Side-chain recognition between a minibinder and a DsrE family protein

An aspartate on a helix of the target, a DsrE family protein, met four side chains of an 80-residue minibinder at once: two arginines formed salt bridges with it, and two aromatic rings lay against it. The structures and binding effects described here are all model predictions, and none is an experimental finding.

Target sequence: MKVAYIFATQRHNISYVLARMILPQLEEKRHGVEVVGMFFFEDNNYVLVDGDVIGERLRKVAEEQNILLMGCDQCCYEREIADRLMTGVPIGCFPDLYGALAGNMPDQVITL

Starting binder sequence: SRRSRRKIVVNYILAVFRMKSPKGDEEDFEKFKSDPETMEFIQSFAARRMDDDDAKEFMEMFQNMSLKELKELAKELLSQ

Modelled complex:
Amino acid sequence: MKVAYIFATQRHNISYVLARMILPQLEEKRHGVEVVGMFFFEDNNYVLVDGDVIGERLRKVAEEQNILLMGCDQCCYEREIADRLMTGVPIGCFPDLYGALAGNMPDQVITL
Amino acid sequence: SRRSRRKIVVNYILAVFRMKSPKGDEEDFEKFKSDPETMEFIQSFAARRMDDDDAKEFMEMFQNMSLKELKELAKELLSQ
Repeated sequence: MKVAYIFATQRHNISYVLARMILPQLEEKRHGVEVVGMFFFEDNNYVLVDGDVIGERLRKVAEEQNILLMGCDQCCYEREIADRLMTGVPIGCFPDLYGALAGNMPDQVITL
Repeated sequence: SRRSRRKIVVNYILAVFRMKSPKGDEEDFEKFKSDPETMEFIQSFAARRMDDDDAKEFMEMFQNMSLKELKELAKELLSQ
């Protein structure tokens, strides 16, 4: 089963759900599903900025397990971080997300 | 700026390449660049982020780059 996560609501889900649950489970290979992508809205995009401690852990797992990380472009423009994201982490809107996931679309999308 | 726009496009190319590449090596990268559907898609992304002259120049440069060179460009664009 293939899953994608959307981090849409509260930034606290980054420090809690992502950092304390999803990430450790992925790092220890016990999450139980294949994660194909994570898409970020609003203040959640700050985790993708180069140098973020949680972001660096996420980048390593994503490269190892072929997980797409993508930030909402409008959210990143508003926050003036669009050109400061980690190498290889794109921004885009929904068509760009679909294009990047083509051939590996998730079976389920979980919004946090 | 032109540098910021190129960074955004380079990051997208690297991400799409990684998603579509079984091994992620130079052989896969040449296949990636040879796929017309994928290149049309990348061109469309670049056209939405760059002016016409910069998009044309960047796409020609990109087509002549190795994967190693593209990764080095990505790091250079991030650092400054």

That aspartate was Asp96, and its partners were Tyr12 on the binder's first helix and Phe45, Arg48 and Arg49 on its third. The first helix also ran along the target loop spanning Ala82 to Ile91 and reached the target's Asn66 and Leu68. Each variant was made from, and compared with, the baseline, meaning the best design up to that point.

For the binder carrying M19T, predicted association with the target was on par with the baseline. Met19, on the first helix, had rested against the target's Asn66, Ile67 and Leu68. The shorter threonine kept only Leu68 but added a hydrogen bond to the target backbone at Ala100, which may have offset the losses. Methionine was retained.

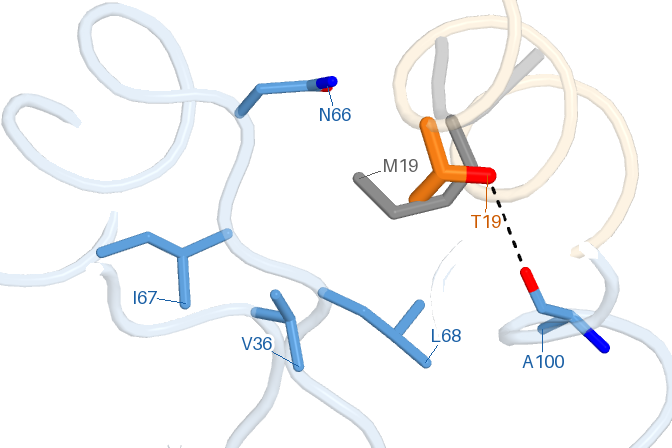
M19T, with the old side chain in gray, the new one in orange and target residues, including Asn66, Leu68 and Ala100, in blue. Dashes in these pictures mark polar contacts in a single prediction; only those that persist from model to model count as bonds in the text.

With R18I and L78P in place, the binder was predicted to underperform the baseline. Arg18, on the first helix, had hydrogen-bonded to the target's Asn66 and to its backbone at Ala62 and Ile67, whereas isoleucine only grazed Asn66. On the fifth helix, proline gave up the packing of Leu78 against the target's Asp50 and Arg84. Lost hydrogen bonds were a plausible cause, but proline can also disturb a helix, and the two effects were not separated.

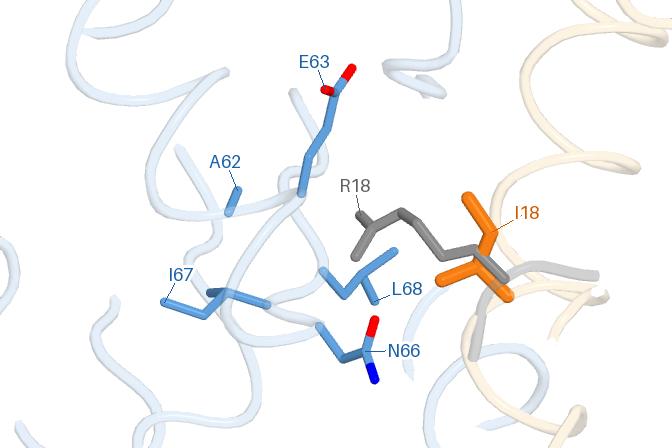
R18I beside target residues Ala62, Asn66 and Ile67.

Owing to M19W, the modelled complex weakened greatly. Tryptophan left the target's Ile67 and Leu68, stayed on Asn66, and reached Val36, Leu101 and Asn104, with a hydrogen bond to the Ala100 backbone. Despite this wider reach, the rigid indole may have been too bulky to settle against Leu68 as methionine and threonine had.

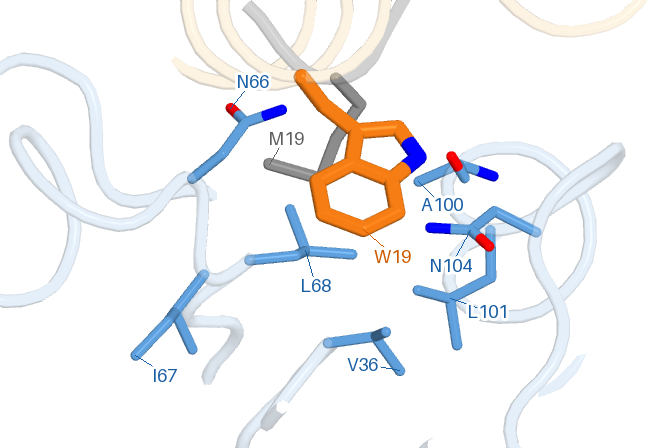
M19W among target residues Val36, Asn66, Leu68, Leu101 and Asn104.

The variant combining A15R and M19F was expected to bind far more weakly than the baseline. Ala15, on the first helix, had packed only against the target's Pro90; arginine extended to Leu68 and Gly88 as well. Phenylalanine spread onto the target's Val36, Ala100, Leu101 and Asn104, while the binder's Ser4, Lys7 and Ile8 lost packing. Added bulk may have displaced the helix, though neither mutation could be blamed alone.

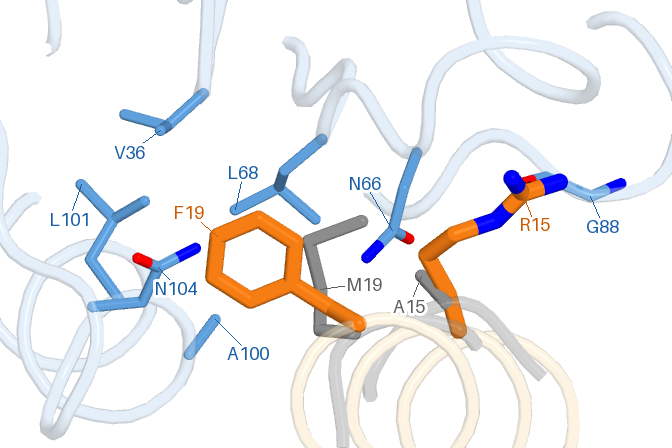
A15R and M19F with target residues Val36, Leu68, Gly88 and Leu101.

When S4T and A74H were computed together against the baseline, the outcome was flat for binding. Threonine lost the hydrogen bond from Ser4, early in the first helix, to the target's Asp83. Histidine on the fifth helix merely brushed the target's Thr87 and Gly88. The binder's Lys20 gained a bond to the target backbone at Gly99, possibly in compensation. Neither mutation was kept.

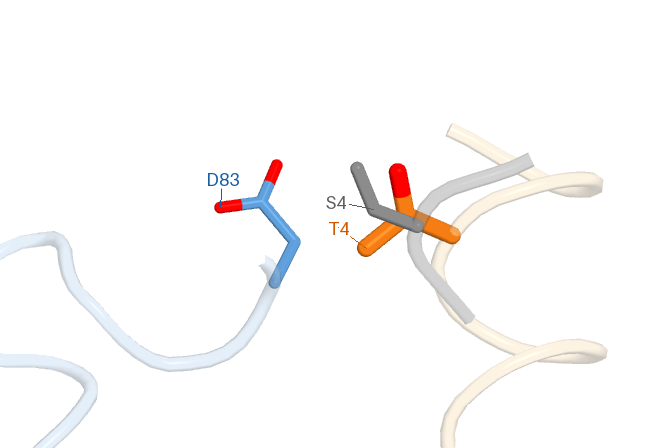
S4T next to the target's Asp83.

With K20W, the binder ranked below the baseline in predicted binding. Lys20, on the first helix, had donated a hydrogen bond to the target backbone at Ala102, and tryptophan found no lasting contact. An amine on a flexible chain probably reached that carbonyl more easily than a large ring could.

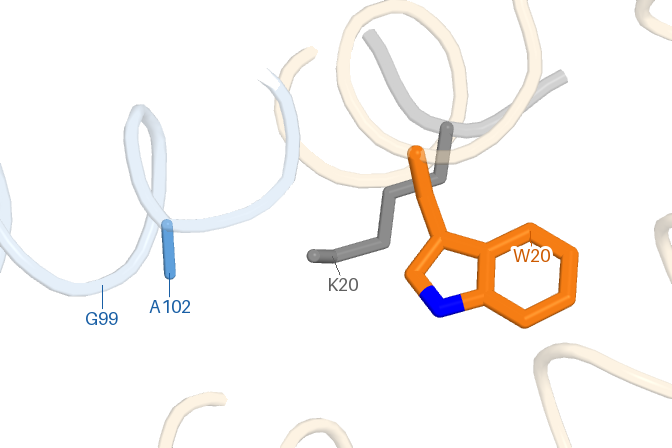
K20W near target residues Gly99 and Ala102.

For the binder carrying N11F, computed association was disfavored relative to the baseline. Asn11, midway along the first helix, had lain against the target's Thr87, Gly88 and Val89 and hydrogen-bonded to the backbone of the latter two. Phenylalanine touched only Gly88, and the binder's Ser4, Lys7 and Ile8 lost packing too. The exposed loop backbone appeared to need a polar partner.

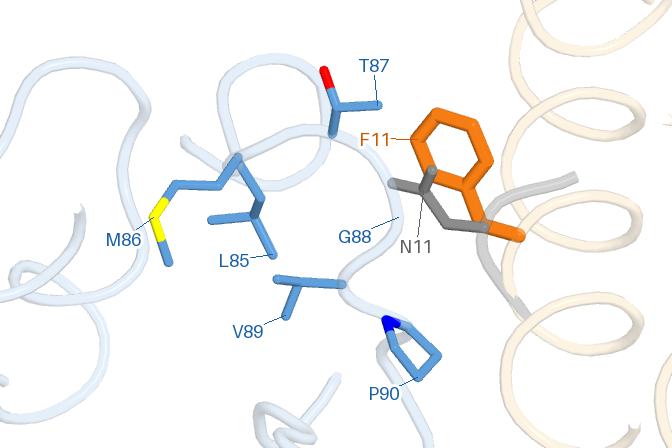
N11F against the target loop from Leu85 to Pro90.

With A15W in place, the binder was predicted to underperform the baseline by a wide margin. Alanine had fitted its methyl group against the target's Pro90. The tryptophan could not be placed reliably, so crowding at this close approach was only an inference from its size.

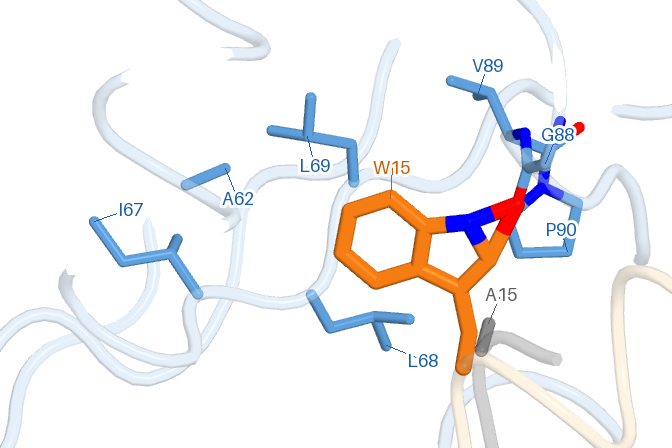
A15W with target residues Leu68, Gly88 and Pro90.

Owing to L78A, the modelled complex strengthened, and this variant became the baseline. Leucine on the fifth helix had leaned on the target's Asp50 and Arg84, while alanine only skimmed Thr87. The contacts did not readily explain the gain. A large hydrocarbon may have been a poor neighbor for two charged residues, and alanine, unlike the earlier proline, would remove it while supporting the helix.

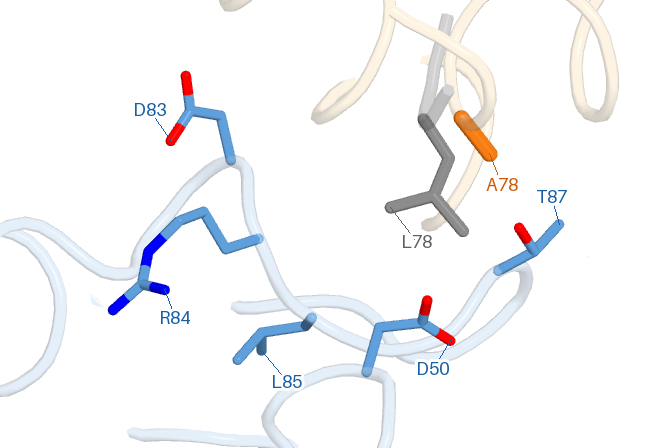
L78A near target residues Asp50, Arg84 and Thr87.

The F45Y variant was expected to bind more strongly than this new baseline. The ring on the third helix still lay against the target's Asp96, and the residue now hydrogen-bonded to the target backbone at Ile91. Tyrosine differs from phenylalanine by a single hydroxyl, so it probably gained a polar anchor at little cost in fit. F45Y was carried forward with L78A.

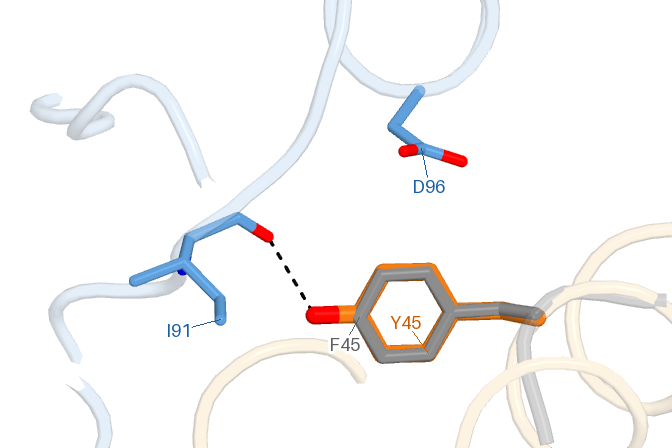
F45Y with target residues Ile91 and Asp96.

Computed against the baseline, the pairing of S4R and R18W was negative for binding. Arginine at position 4 replaced a hydrogen bond to the target's Asp83 with a salt bridge. Tryptophan kept contact with the target's Glu63 and Asn66 but lost the backbone bonds to Ala62 and Ile67. That loss seemed the likelier cause, although the mutations were not tested apart.

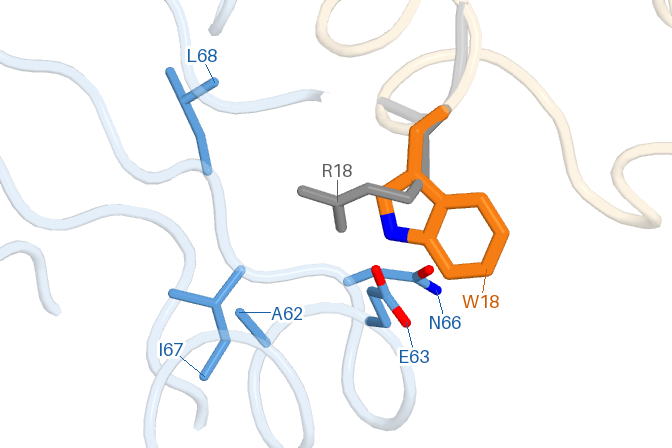
R18W beside target residues Ala62, Glu63, Asn66 and Ile67.

With L14R, the binder's predicted rank fell below the baseline. Leu14, on the first helix, had covered the target's Gly88, whereas arginine made only glancing contact there and at Thr87. The binder's Asn11 also lost its packing against Thr87, and its Arg18 lost the bond to the target's Asn66. Glycine leaves a bare patch of backbone, which leucine probably covered better than a mobile, charged chain.

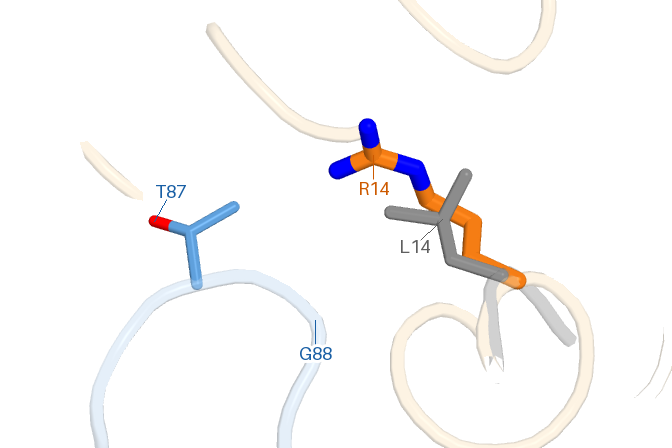
L14R next to target residues Thr87 and Gly88.

For the binder carrying R18Y, association was predicted to be less favorable than for the baseline. Tyrosine scarcely reached the target's Asn66 and reproduced none of arginine's hydrogen bonds or its packing against Glu63. This single mutation supported what the paired ones had suggested: a guanidinium group, able to donate to several acceptors at once, seemed well matched to this part of the target.

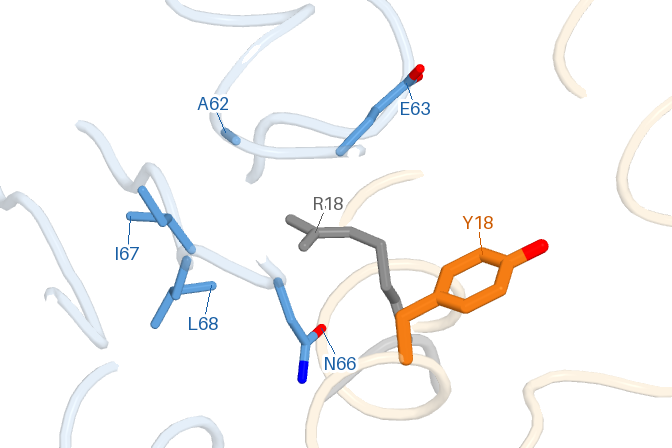
R18Y with target residues Ala62, Glu63, Asn66 and Ile67.

With I8L and Y12Q in place on the first helix, the binder matched the baseline in computed binding. Leucine preserved isoleucine's contacts with the target's Ala82 and Ile91. Glutamine stayed on the target's Pro90 but lost tyrosine's contacts with Met70 and Asp96, while the binder's Phe41 gained one with the target's Ala100. The contacts did not show why these losses cost so little. The pair was not adopted.

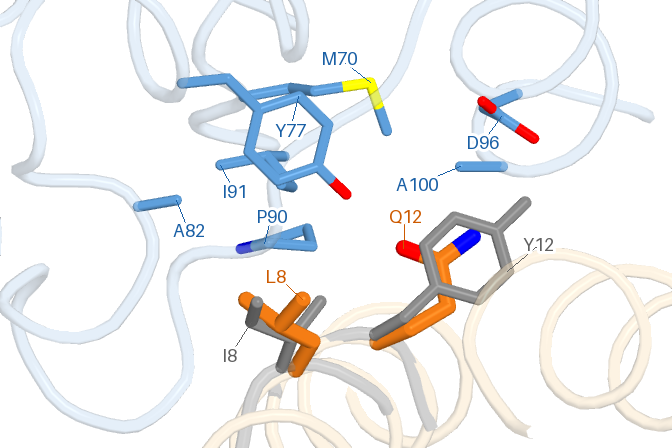
I8L and Y12Q among target residues Met70, Ala82, Pro90, Ile91 and Asp96.

Owing to A15E, the modelled complex weakened sharply. Glutamate kept alanine's contact with the target's Pro90, added Leu68 and hydrogen-bonded to the Leu69 backbone, but the binder's Leu14 came away from the target's Gly88. Burying a larger, charged group in a tight, largely nonpolar space probably cost more than the new contacts returned.

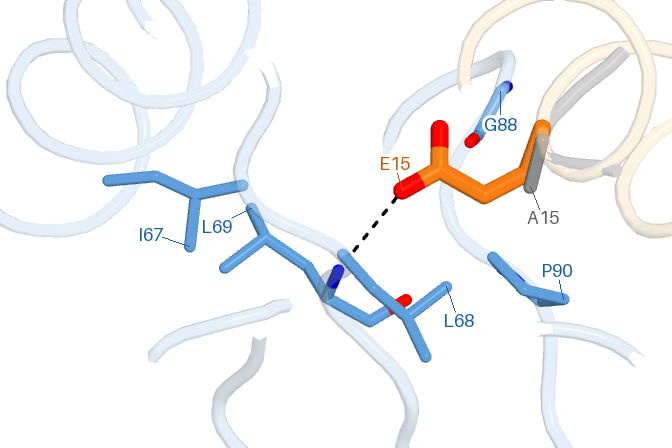
A15E beside target residues Leu68, Leu69 and Pro90.

The M19W variant, now made alongside L78A and F45Y, was expected to bind much more weakly than the baseline. Tryptophan again traded the target's Leu68 for Val36, Leu101, Asn104 and a backbone bond to Ala100. The repetition suggested a local misfit that gains elsewhere did not relieve.

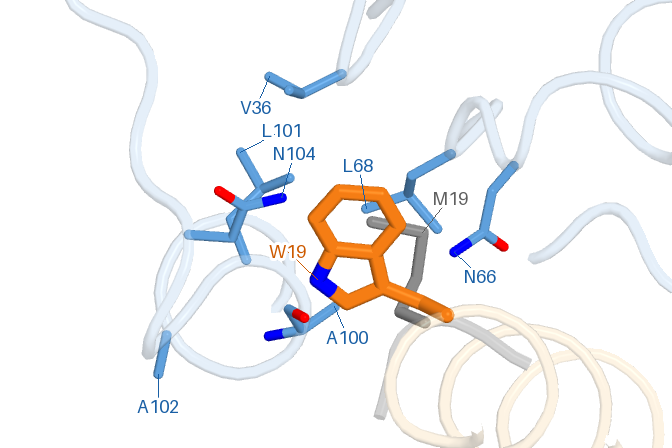
M19W with target residues Val36, Leu68, Ala100, Leu101 and Asn104.

For A15S together with R49L, the computed outcome was strongly negative for binding relative to the baseline. Serine remained against the target's Pro90. On the third helix, leucine forfeited the salt bridges from Arg49 to the target's Asp73 and Asp96 and only brushed Tyr77. Lost charge pairing was a likely cause, but the binder's Asn11 and Leu14 also lost loop contacts, and serine may have contributed.

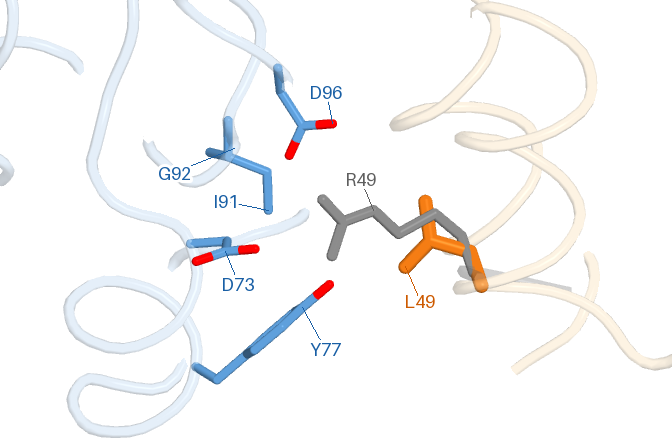
R49L near target residues Asp73, Tyr77 and Asp96.

With D28S and F41L, the binder was predicted to rank above the baseline, and both mutations were kept. Position 28, on the second helix, had no persistent contact with the target before or after. Leucine on the third helix sat against the target's Gly99, as phenylalanine had. The contacts left the improvement unexplained, and neither mutation could take sole credit.

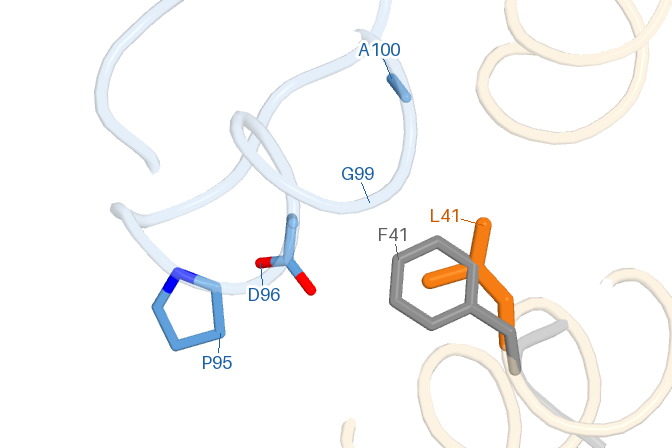
F41L with target residues Pro95, Asp96, Gly99 and Ala100.

The best design overall thus carried D28S, F41L, F45Y and L78A. Its interface was modelled with confidence, and its predicted binding ranked far above that of the starting binder.

Final binder sequence: SRRSRRKIVVNYILAVFRMKSPKGDEESFEKFKSDPETMELIQSYAARRMDDDDAKEFMEMFQNMSLKELKELAKELASQ

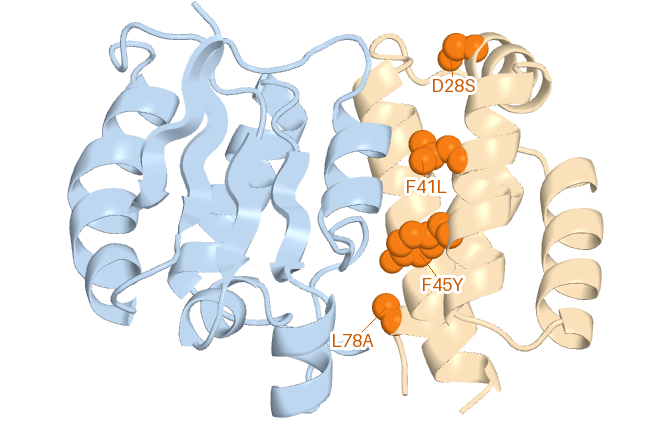
The whole final complex, with the target in pale blue, the binder in pale orange and the side chains that differ from the start as orange spheres.

Taken together, the predictions favored a binder whose first helix offered hydrogen bonds to exposed target backbone: an amide at Asn11 for the target's Gly88 and Val89, a guanidinium at Arg18 for Ala62 and Ile67, and an amine at Lys20 for Ala102. Between these anchors, they favored leucine at binder position 14, a side chain as small as alanine at 15, and one of modest bulk, methionine or threonine, at 19. On the third helix, they favored Tyr45 for its reach to the target's Ile91, and positive charge facing the target's Asp73 and Asp96, although the binder's Arg49 was changed only in a pair and its Arg48 not at all. Alanine was preferred to leucine at binder position 78, and Ser28 and Leu41 were favored jointly.

Binder positions 4, 8, 12 and 74 tolerated change within particular pairs. The predictions argued against aromatic replacements for the polar anchors of the first helix and, most strongly, against bulk or charge at position 15 and tryptophan at position 19, even where the larger side chain touched more of the target.